Scientist: The target is a bacterial acylphosphatase: MRQSAGQPADAAGGGGAAGRSRTVRAVVSGRVQGVGFRYFCQQEASALGLVGSVSNLDDGTVEVLAQGPSDDVSRLIAWLYRGPRWAEVDDVLVEERAPGCLSGTTFEVAR

The starting antibody Fv, numbered sequentially along each chain, is: VH: QVQLVQSGAEVKKPGSSVKVSCKASGYSSTIRAVSWVRQAPGQGLEWIGGINTRKDETNYNAKFQGRVTITVDKSTTTAYMELSSLRSEDTAVYFCARNGFKDGKVAMDVWGQGTTVTVSS VL: DIQMTQSPSSLSASVGDRVTITCKASQSVFNFLAWYQQKPGKAPKFLIYAASNLDSGVPDRFSGSGSGTDFTLTISSLQPEDFATYFCQQYLLDVDTFGQGTKLEIK

Here is the predicted structure of the unmutated complex.
Amino acid sequence: MRQSAGQPADAAGGGGAAGRSRTVRAVVSGRVQGVGFRYFCQQEASALGLVGSVSNLDDGTVEVLAQGPSDDVSRLIAWLYRGPRWAEVDDVLVEERAPGCLSGTTFEVAR
Amino acid sequence: QVQLVQSGAEVKKPGSSVKVSCKASGYSSTIRAVSWVRQAPGQGLEWIGGINTRKDETNYNAKFQGRVTITVDKSTTTAYMELSSLRSEDTAVYFCARNGFKDGKVAMDVWGQGTTVTVSS
Amino acid sequence: DIQMTQSPSSLSASVGDRVTITCKASQSVFNFLAWYQQKPGKAPKFLIYAASNLDSGVPDRFSGSGSGTDFTLTISSLQPEDFATYFCQQYLLDVDTFGQGTKLEIK
Repeated sequence: MRQSAGQPADAAGGGGAAGRSRTVRAVVSGRVQGVGFRYFCQQEASALGLVGSVSNLDDGTVEVLAQGPSDDVSRLIAWLYRGPRWAEVDDVLVEERAPGCLSGTTFEVAR
Repeated sequence: QVQLVQSGAEVKKPGSSVKVSCKASGYSSTIRAVSWVRQAPGQGLEWIGGINTRKDETNYNAKFQGRVTITVDKSTTTAYMELSSLRSEDTAVYFCARNGFKDGKVAMDVWGQGTTVTVSS
Repeated sequence: DIQMTQSPSSLSASVGDRVTITCKASQSVFNFLAWYQQKPGKAPKFLIYAASNLDSGVPDRFSGSGSGTDFTLTISSLQPEDFATYFCQQYLLDVDTFGQGTKLEIK
């Protein structure tokens, strides 16, 4: 009678997005380099179980590629708007990508 | 050139509170972030906490959590640190320091002269 | 919290000596490390940020190196005004921590 027989237990009871995969590219602008952004982003994303990467771009922005359960990707995006203690985030431009398109198993600082 | 000028020395009884001020003056005196650091006699530097006015965030050393409040009055360019429930071990010189943002790297680049707080019966 | 440990606790040296002070973090702070100089009765003076970058006006006899957990402050040819206490400080986390200090005394 339980309806969880075809679904992960974490998706069955609350309609959670844990079973739905989401992949995004986020570009974070503002005073976001040299403030520990990549390190803390890796910490947040890893704690959420996400895969992907974070990089400094030459134009002074930070690029985040993140993949995992939709709710957890959304939590990372929310964190990106705040950033670490010394960051001053002006904007987060989020672009959706094909689900599952990242092949890694961890979240890494790429650059 | 920015200067940080702190309020004068205080003598306090245990159980009371102290509020130390730190006024930024001179060229480019806007307060973006301030830290408070203390030094007990003959001891090293101990970070108390800090405030980032752009993010409206305050962070405290857990040792002082619940006894310390750090604020900034932007209109007077003055930071404040209030420490309550004073004990004799709170006797120290209290420094304010500006957290700079030079080249995206943060450091305590300008320091006040220090305020001596003595807690005695 | 990240614990910062300096070595040695004190050091005697002569004018003209090369002096090396070390700082070790209990976990990686990458290059988010600063060095400060403090003379008796004075506020600390900012010397170095990001492990190796000298602040404006700091003499080039001062240098910093290291990353991760192991950091070094070097004074290449000690001058009379360099006798002071030196502190390292990590600023990676949202709680800053200082090393316990290294007192540099005239021999």

Colleague: Every structure and outcome here is a computed view of the interface, not a lab measurement.

Scientist: I'm thinking about heavy K55E, in CDR-H2. Is it worth it?

Colleague: Probably not; binding is predicted to fall below that of the starting design, our reference. Heavy K55 hydrogen bonds to the backbone of target R82, G83, P84 and A87. Lysine can donate to backbone carbonyls and glutamate cannot, which may explain the loss, though the mutant has no reliable pose to inspect.

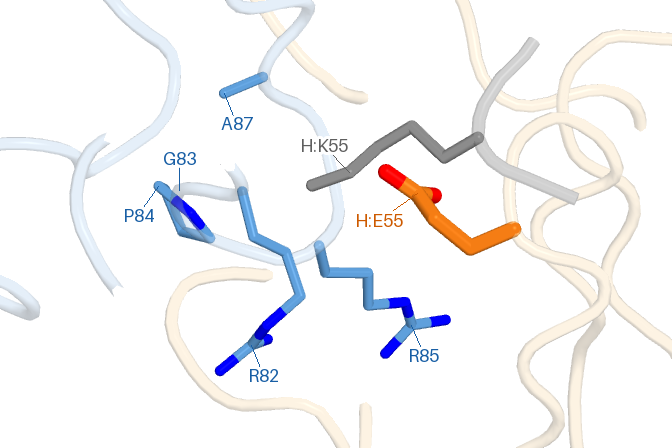
Heavy K55E, with the old side chain gray, the new one orange, and target R82, G83, P84, R85 and A87 blue. These views use one predicted model apiece and draw its polar contacts as dashes; some don't hold up in repeat predictions, and the text doesn't count them.

Scientist: I need a binder at least as good as the reference. Does heavy N52D clear that bar?

Colleague: No, it is predicted to fall short. Heavy N52, also in CDR-H2, hydrogen bonds to the backbone of target R85. Where the aspartate would sit is uncertain. It has nearly the same shape, but trades a hydrogen bond donor for a negative charge, probably a poor match for this stretch of backbone.

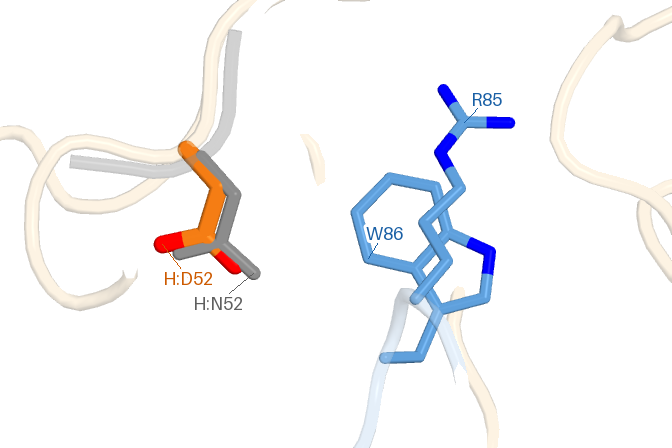
Heavy N52D beside target R85 and W86.

Scientist: What is the expected outcome of light V95W, in CDR-L3?

Colleague: Binding is likely impaired relative to the reference, according to the prediction. Light V95 only grazes target R85, and the tryptophan design cannot be placed with confidence. There may be too little room for the large ring, but the contacts don't establish that.

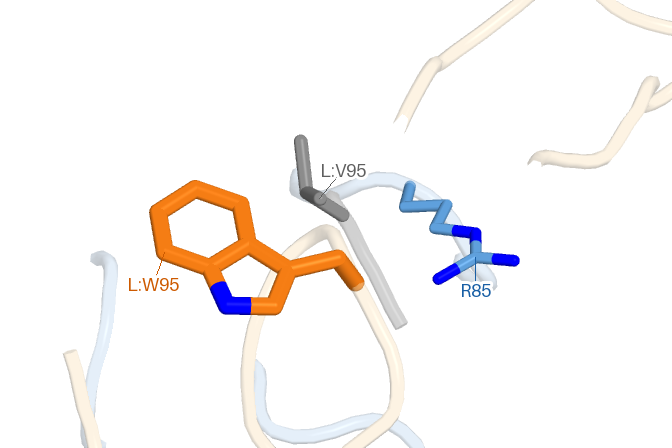
Light V95W beside target R85.

Scientist: Is it fair to say that heavy E57L outperforms the reference?

Colleague: No, predicted performance is on par. Heavy E57, in CDR-H2, forms a salt bridge with target R82. Leucine gives that up and merely brushes target R85. The bridge seems to add little, as often happens when water competes for the charges.

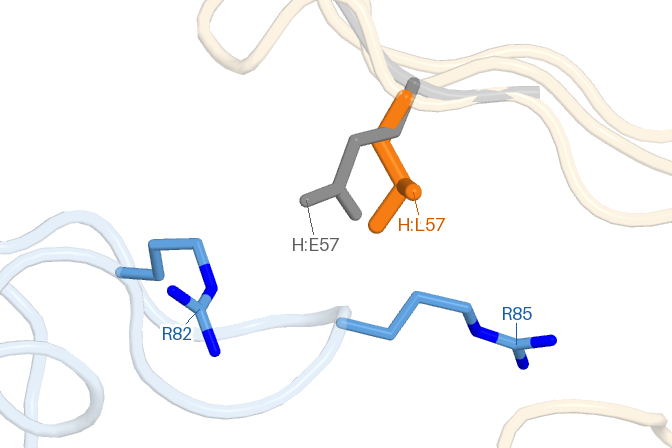
Heavy E57L with target R82 and R85.

Scientist: Is heavy E57T an improvement or a regression?

Colleague: Neither; it is expected to bind about as well. Its contacts are uncertain, but a neutral threonine cannot keep the salt bridge to target R82. With both a hydrophobic and a small polar replacement tolerated, the charge looks dispensable. The reference still keeps heavy E57.

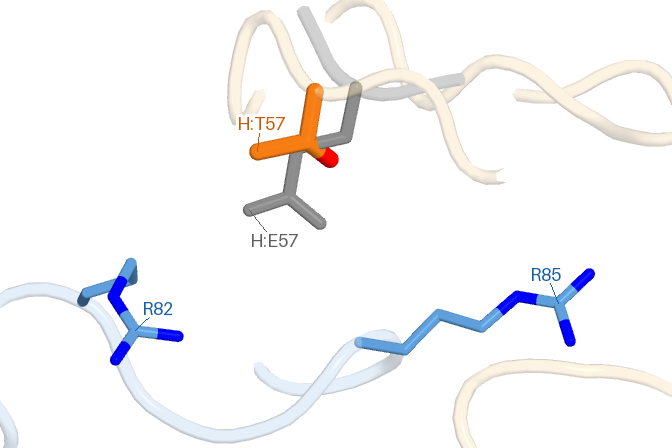
Heavy E57T with target R82 and R85.

Scientist: What about heavy V106F, in CDR-H3? Is that worth making?

Colleague: Probably, yes. A gain in binding is predicted. Valine rests against target W86, while phenylalanine keeps that contact and also reaches target R31 and V35. The larger ring plausibly covers nonpolar surface that valine leaves open. This design becomes the reference.

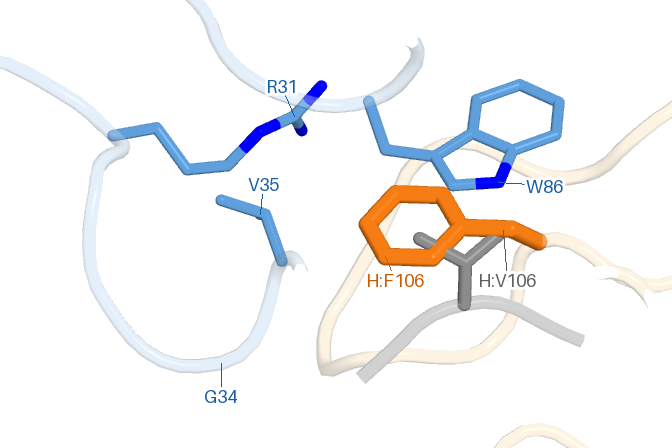
Heavy V106F among target R31, G34, V35 and W86.

Scientist: Does adding heavy N99E give a binder at least as good as that reference?

Colleague: No, it falls far short in the prediction. Heavy N99, in CDR-H3, lies against target W86, and no dependable pose emerges with glutamate. My inference is that a longer, charged side chain is costly beside that ring, where it would have to shed water.

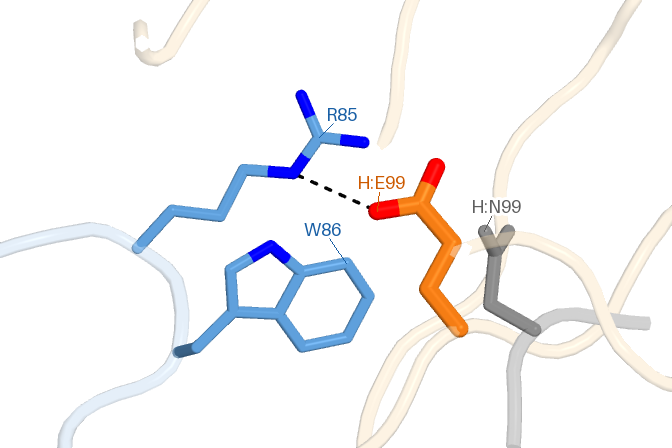
Heavy N99E near target R85 and W86.

Scientist: How is heavy R32N, in CDR-H1, expected to compare?

Colleague: Predicted binding is comparable, so the reference stands. Heavy R32 forms a salt bridge with target E88 but also sits near the positive charge of target R31. Asparagine makes no lasting contact with the target. Removing an attraction and a repulsion together may roughly cancel out.

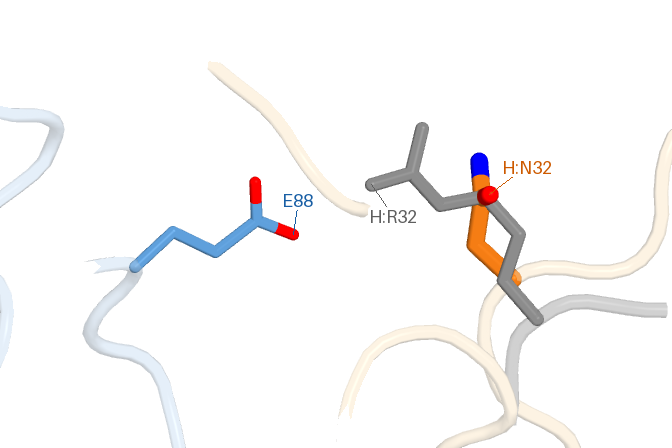
Heavy R32N with target E88.

Scientist: Would you say light L93Y, in CDR-L3, outperforms the reference?

Colleague: Yes, it is predicted to bind better. Leucine touches target F40 and makes a backbone hydrogen bond to target R85. Tyrosine keeps both, and adds packing and a hydrogen bond with target Y39. A ring with a polar tip seems well suited to this aromatic patch of helix, even though light F32 loses its contact with target G36. The mutation joins heavy V106F in the reference.

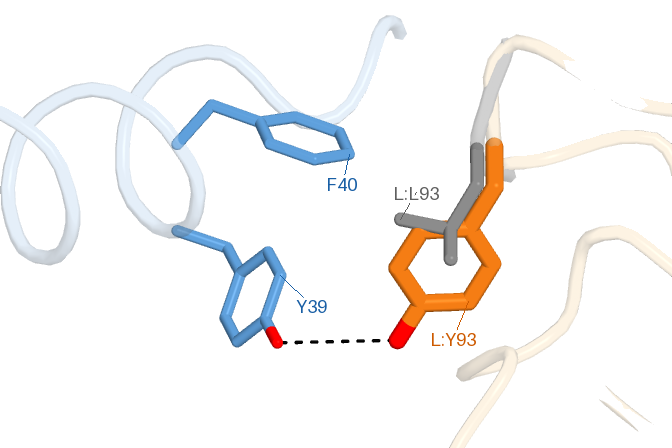
Light L93Y beside target Y39 and F40.

Scientist: In terms of binding, is light F30L an improvement or a regression?

Colleague: A predicted improvement, and it is carried forward. At this CDR-L1 position both side chains lean on target Y39, so the local contact doesn't explain the gain. Elsewhere, light L92 picks up target Y39, and heavy K55 gains packing against target A87 while trading a hydrogen bond to the backbone of target G83 for one to that of R85. Heavy N52 loses its own bond to target R85. The smaller leucine may let the whole interface settle differently.

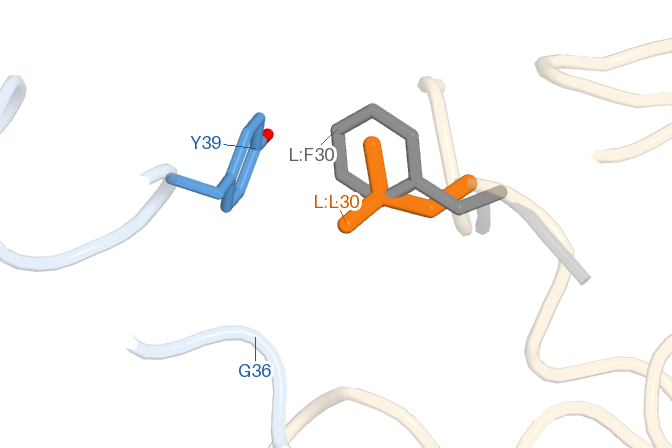
Light F30L near target G36 and Y39.

Scientist: I'm considering light L92W, in CDR-L3. Is it worthwhile?

Colleague: Probably not; binding is predicted to fall sharply. Leucine sits against target Y39 and F40, and tryptophan touches those plus target G36. Heavy R54 also gains a salt bridge to target D90, and light F32 meets target W86. However, light Y93 loses its hydrogen bond to target Y39, heavy K55 its packing against target A87, and heavy F101 its contact with target R31. The bulk may push the binder out of a better fit, which the new contacts fail to repay.

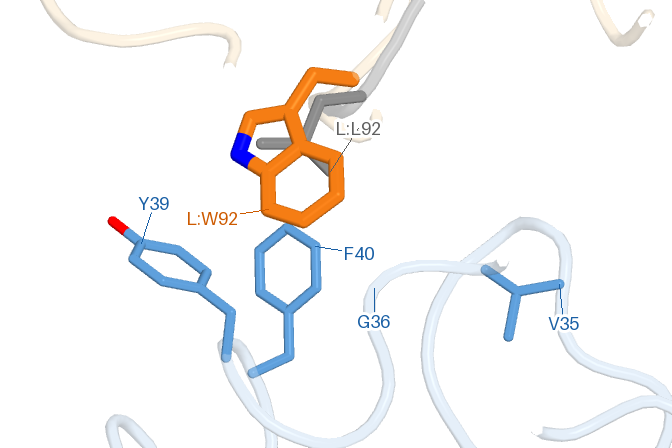
Light L92W among target V35, G36, Y39 and F40.

Scientist: Does light Y93W at least match the reference?

Colleague: No, its predicted binding is weaker. Tryptophan preserves the packing against target Y39 and F40 and the backbone hydrogen bond to target R85, and light F32 gains a contact with target W86. But the hydrogen bond to target Y39 disappears. Leucine lacks that bond too, which suggests that tyrosine's hydroxyl matters, although ring shape could also contribute.

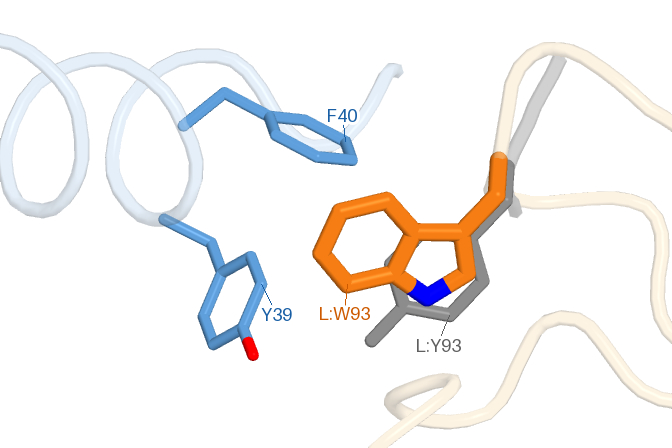
Light Y93W beside target Y39 and F40.

Scientist: Give me the expected outcome for heavy N99V.

Colleague: Binding is expected to be comparable, and the reference keeps asparagine. Valine nestles against target W86 just as asparagine does, so the amide appears unnecessary. Set beside the glutamate design, this suggests that the position accepts compact, uncharged side chains, whether polar or not.

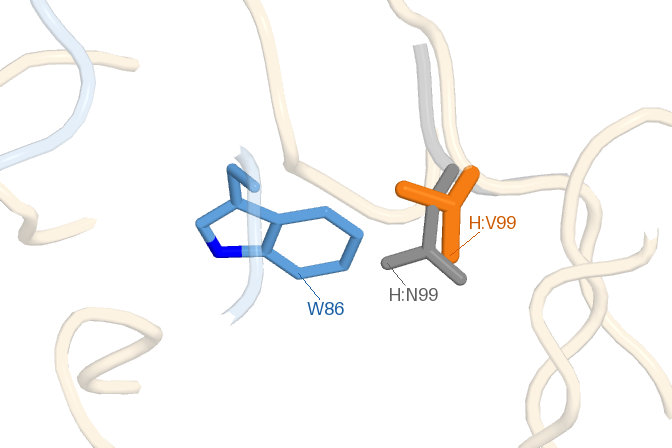
Heavy N99V beside target W86.

Scientist: Is it accurate to say that heavy R54S, in CDR-H2, beats the reference?

Colleague: No, the two are predicted to be level, so arginine stays. Heavy R54 lies along target E88 and forms a salt bridge with it. Serine still touches that glutamate and hydrogen bonds to it, while heavy K55 loses its bond to the backbone of target R85. A neutral donor apparently serves about as well as a positive charge here.

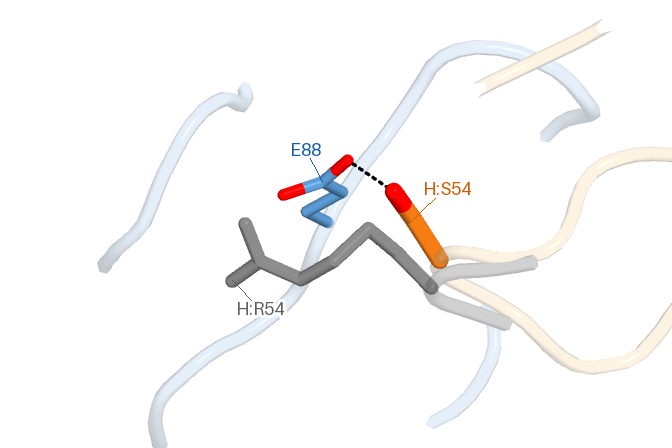
Heavy R54S with target E88.

Scientist: And is heavy D103G, in CDR-H3, a step forward or back?

Colleague: Neither; modelled binding is on par, and the reference is unchanged. Neither aspartate nor glycine holds a consistent contact with the target, which probably explains why removing the side chain matters so little.

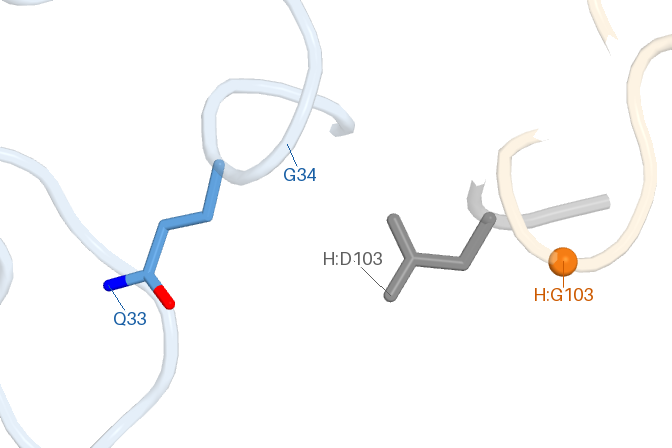
Heavy D103G with target Q33 and G34.

Scientist: Which design comes out best overall?

Colleague: The one with heavy V106F and light F30L/L93Y. It is predicted to bind far better than the starting design, and its interface is modelled with confidence. Its sequence is: VH: QVQLVQSGAEVKKPGSSVKVSCKASGYSSTIRAVSWVRQAPGQGLEWIGGINTRKDETNYNAKFQGRVTITVDKSTTTAYMELSSLRSEDTAVYFCARNGFKDGKFAMDVWGQGTTVTVSS VL: DIQMTQSPSSLSASVGDRVTITCKASQSVLNFLAWYQQKPGKAPKFLIYAASNLDSGVPDRFSGSGSGTDFTLTISSLQPEDFATYFCQQYLYDVDTFGQGTKLEIK

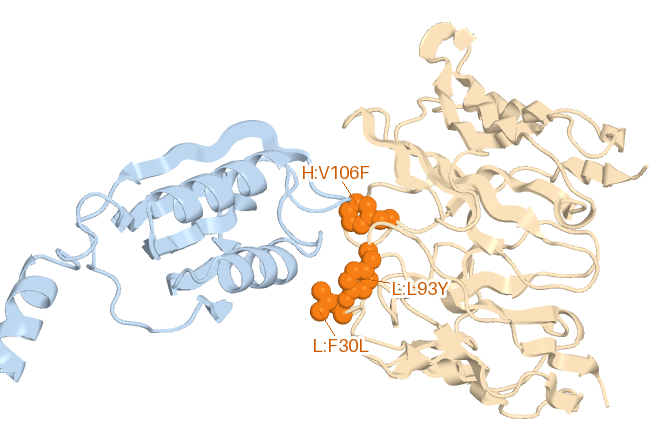
The whole final complex, with the target pale blue, the binder pale orange, and the side chains of heavy V106F and light F30L/L93Y as orange spheres.

Scientist: So what does this target want from a binder?

Colleague: The predictions favor well-fitted packing on two aromatic patches. Around target W86, they favor phenylalanine at heavy 106, which also reaches target R31 and V35, alongside heavy F101 and a compact, neutral residue at heavy 99. On the helix bearing target Y39 and F40, they favor tyrosine at light 93, which both packs and hydrogen bonds, with leucines at light 30 and 92.

They also favor lysine at heavy 55, donating hydrogen bonds to the target backbone between R82 and A87. The salt bridges from heavy 32, 54 and 57 each seem replaceable on their own, while the one from light D96 to target R85 is untested. The things to avoid, as modelled, are acidic side chains at heavy 52, 55 and 99, and tryptophan at light 92, 93 and 95, with the largest penalties for heavy N99E and light L92W.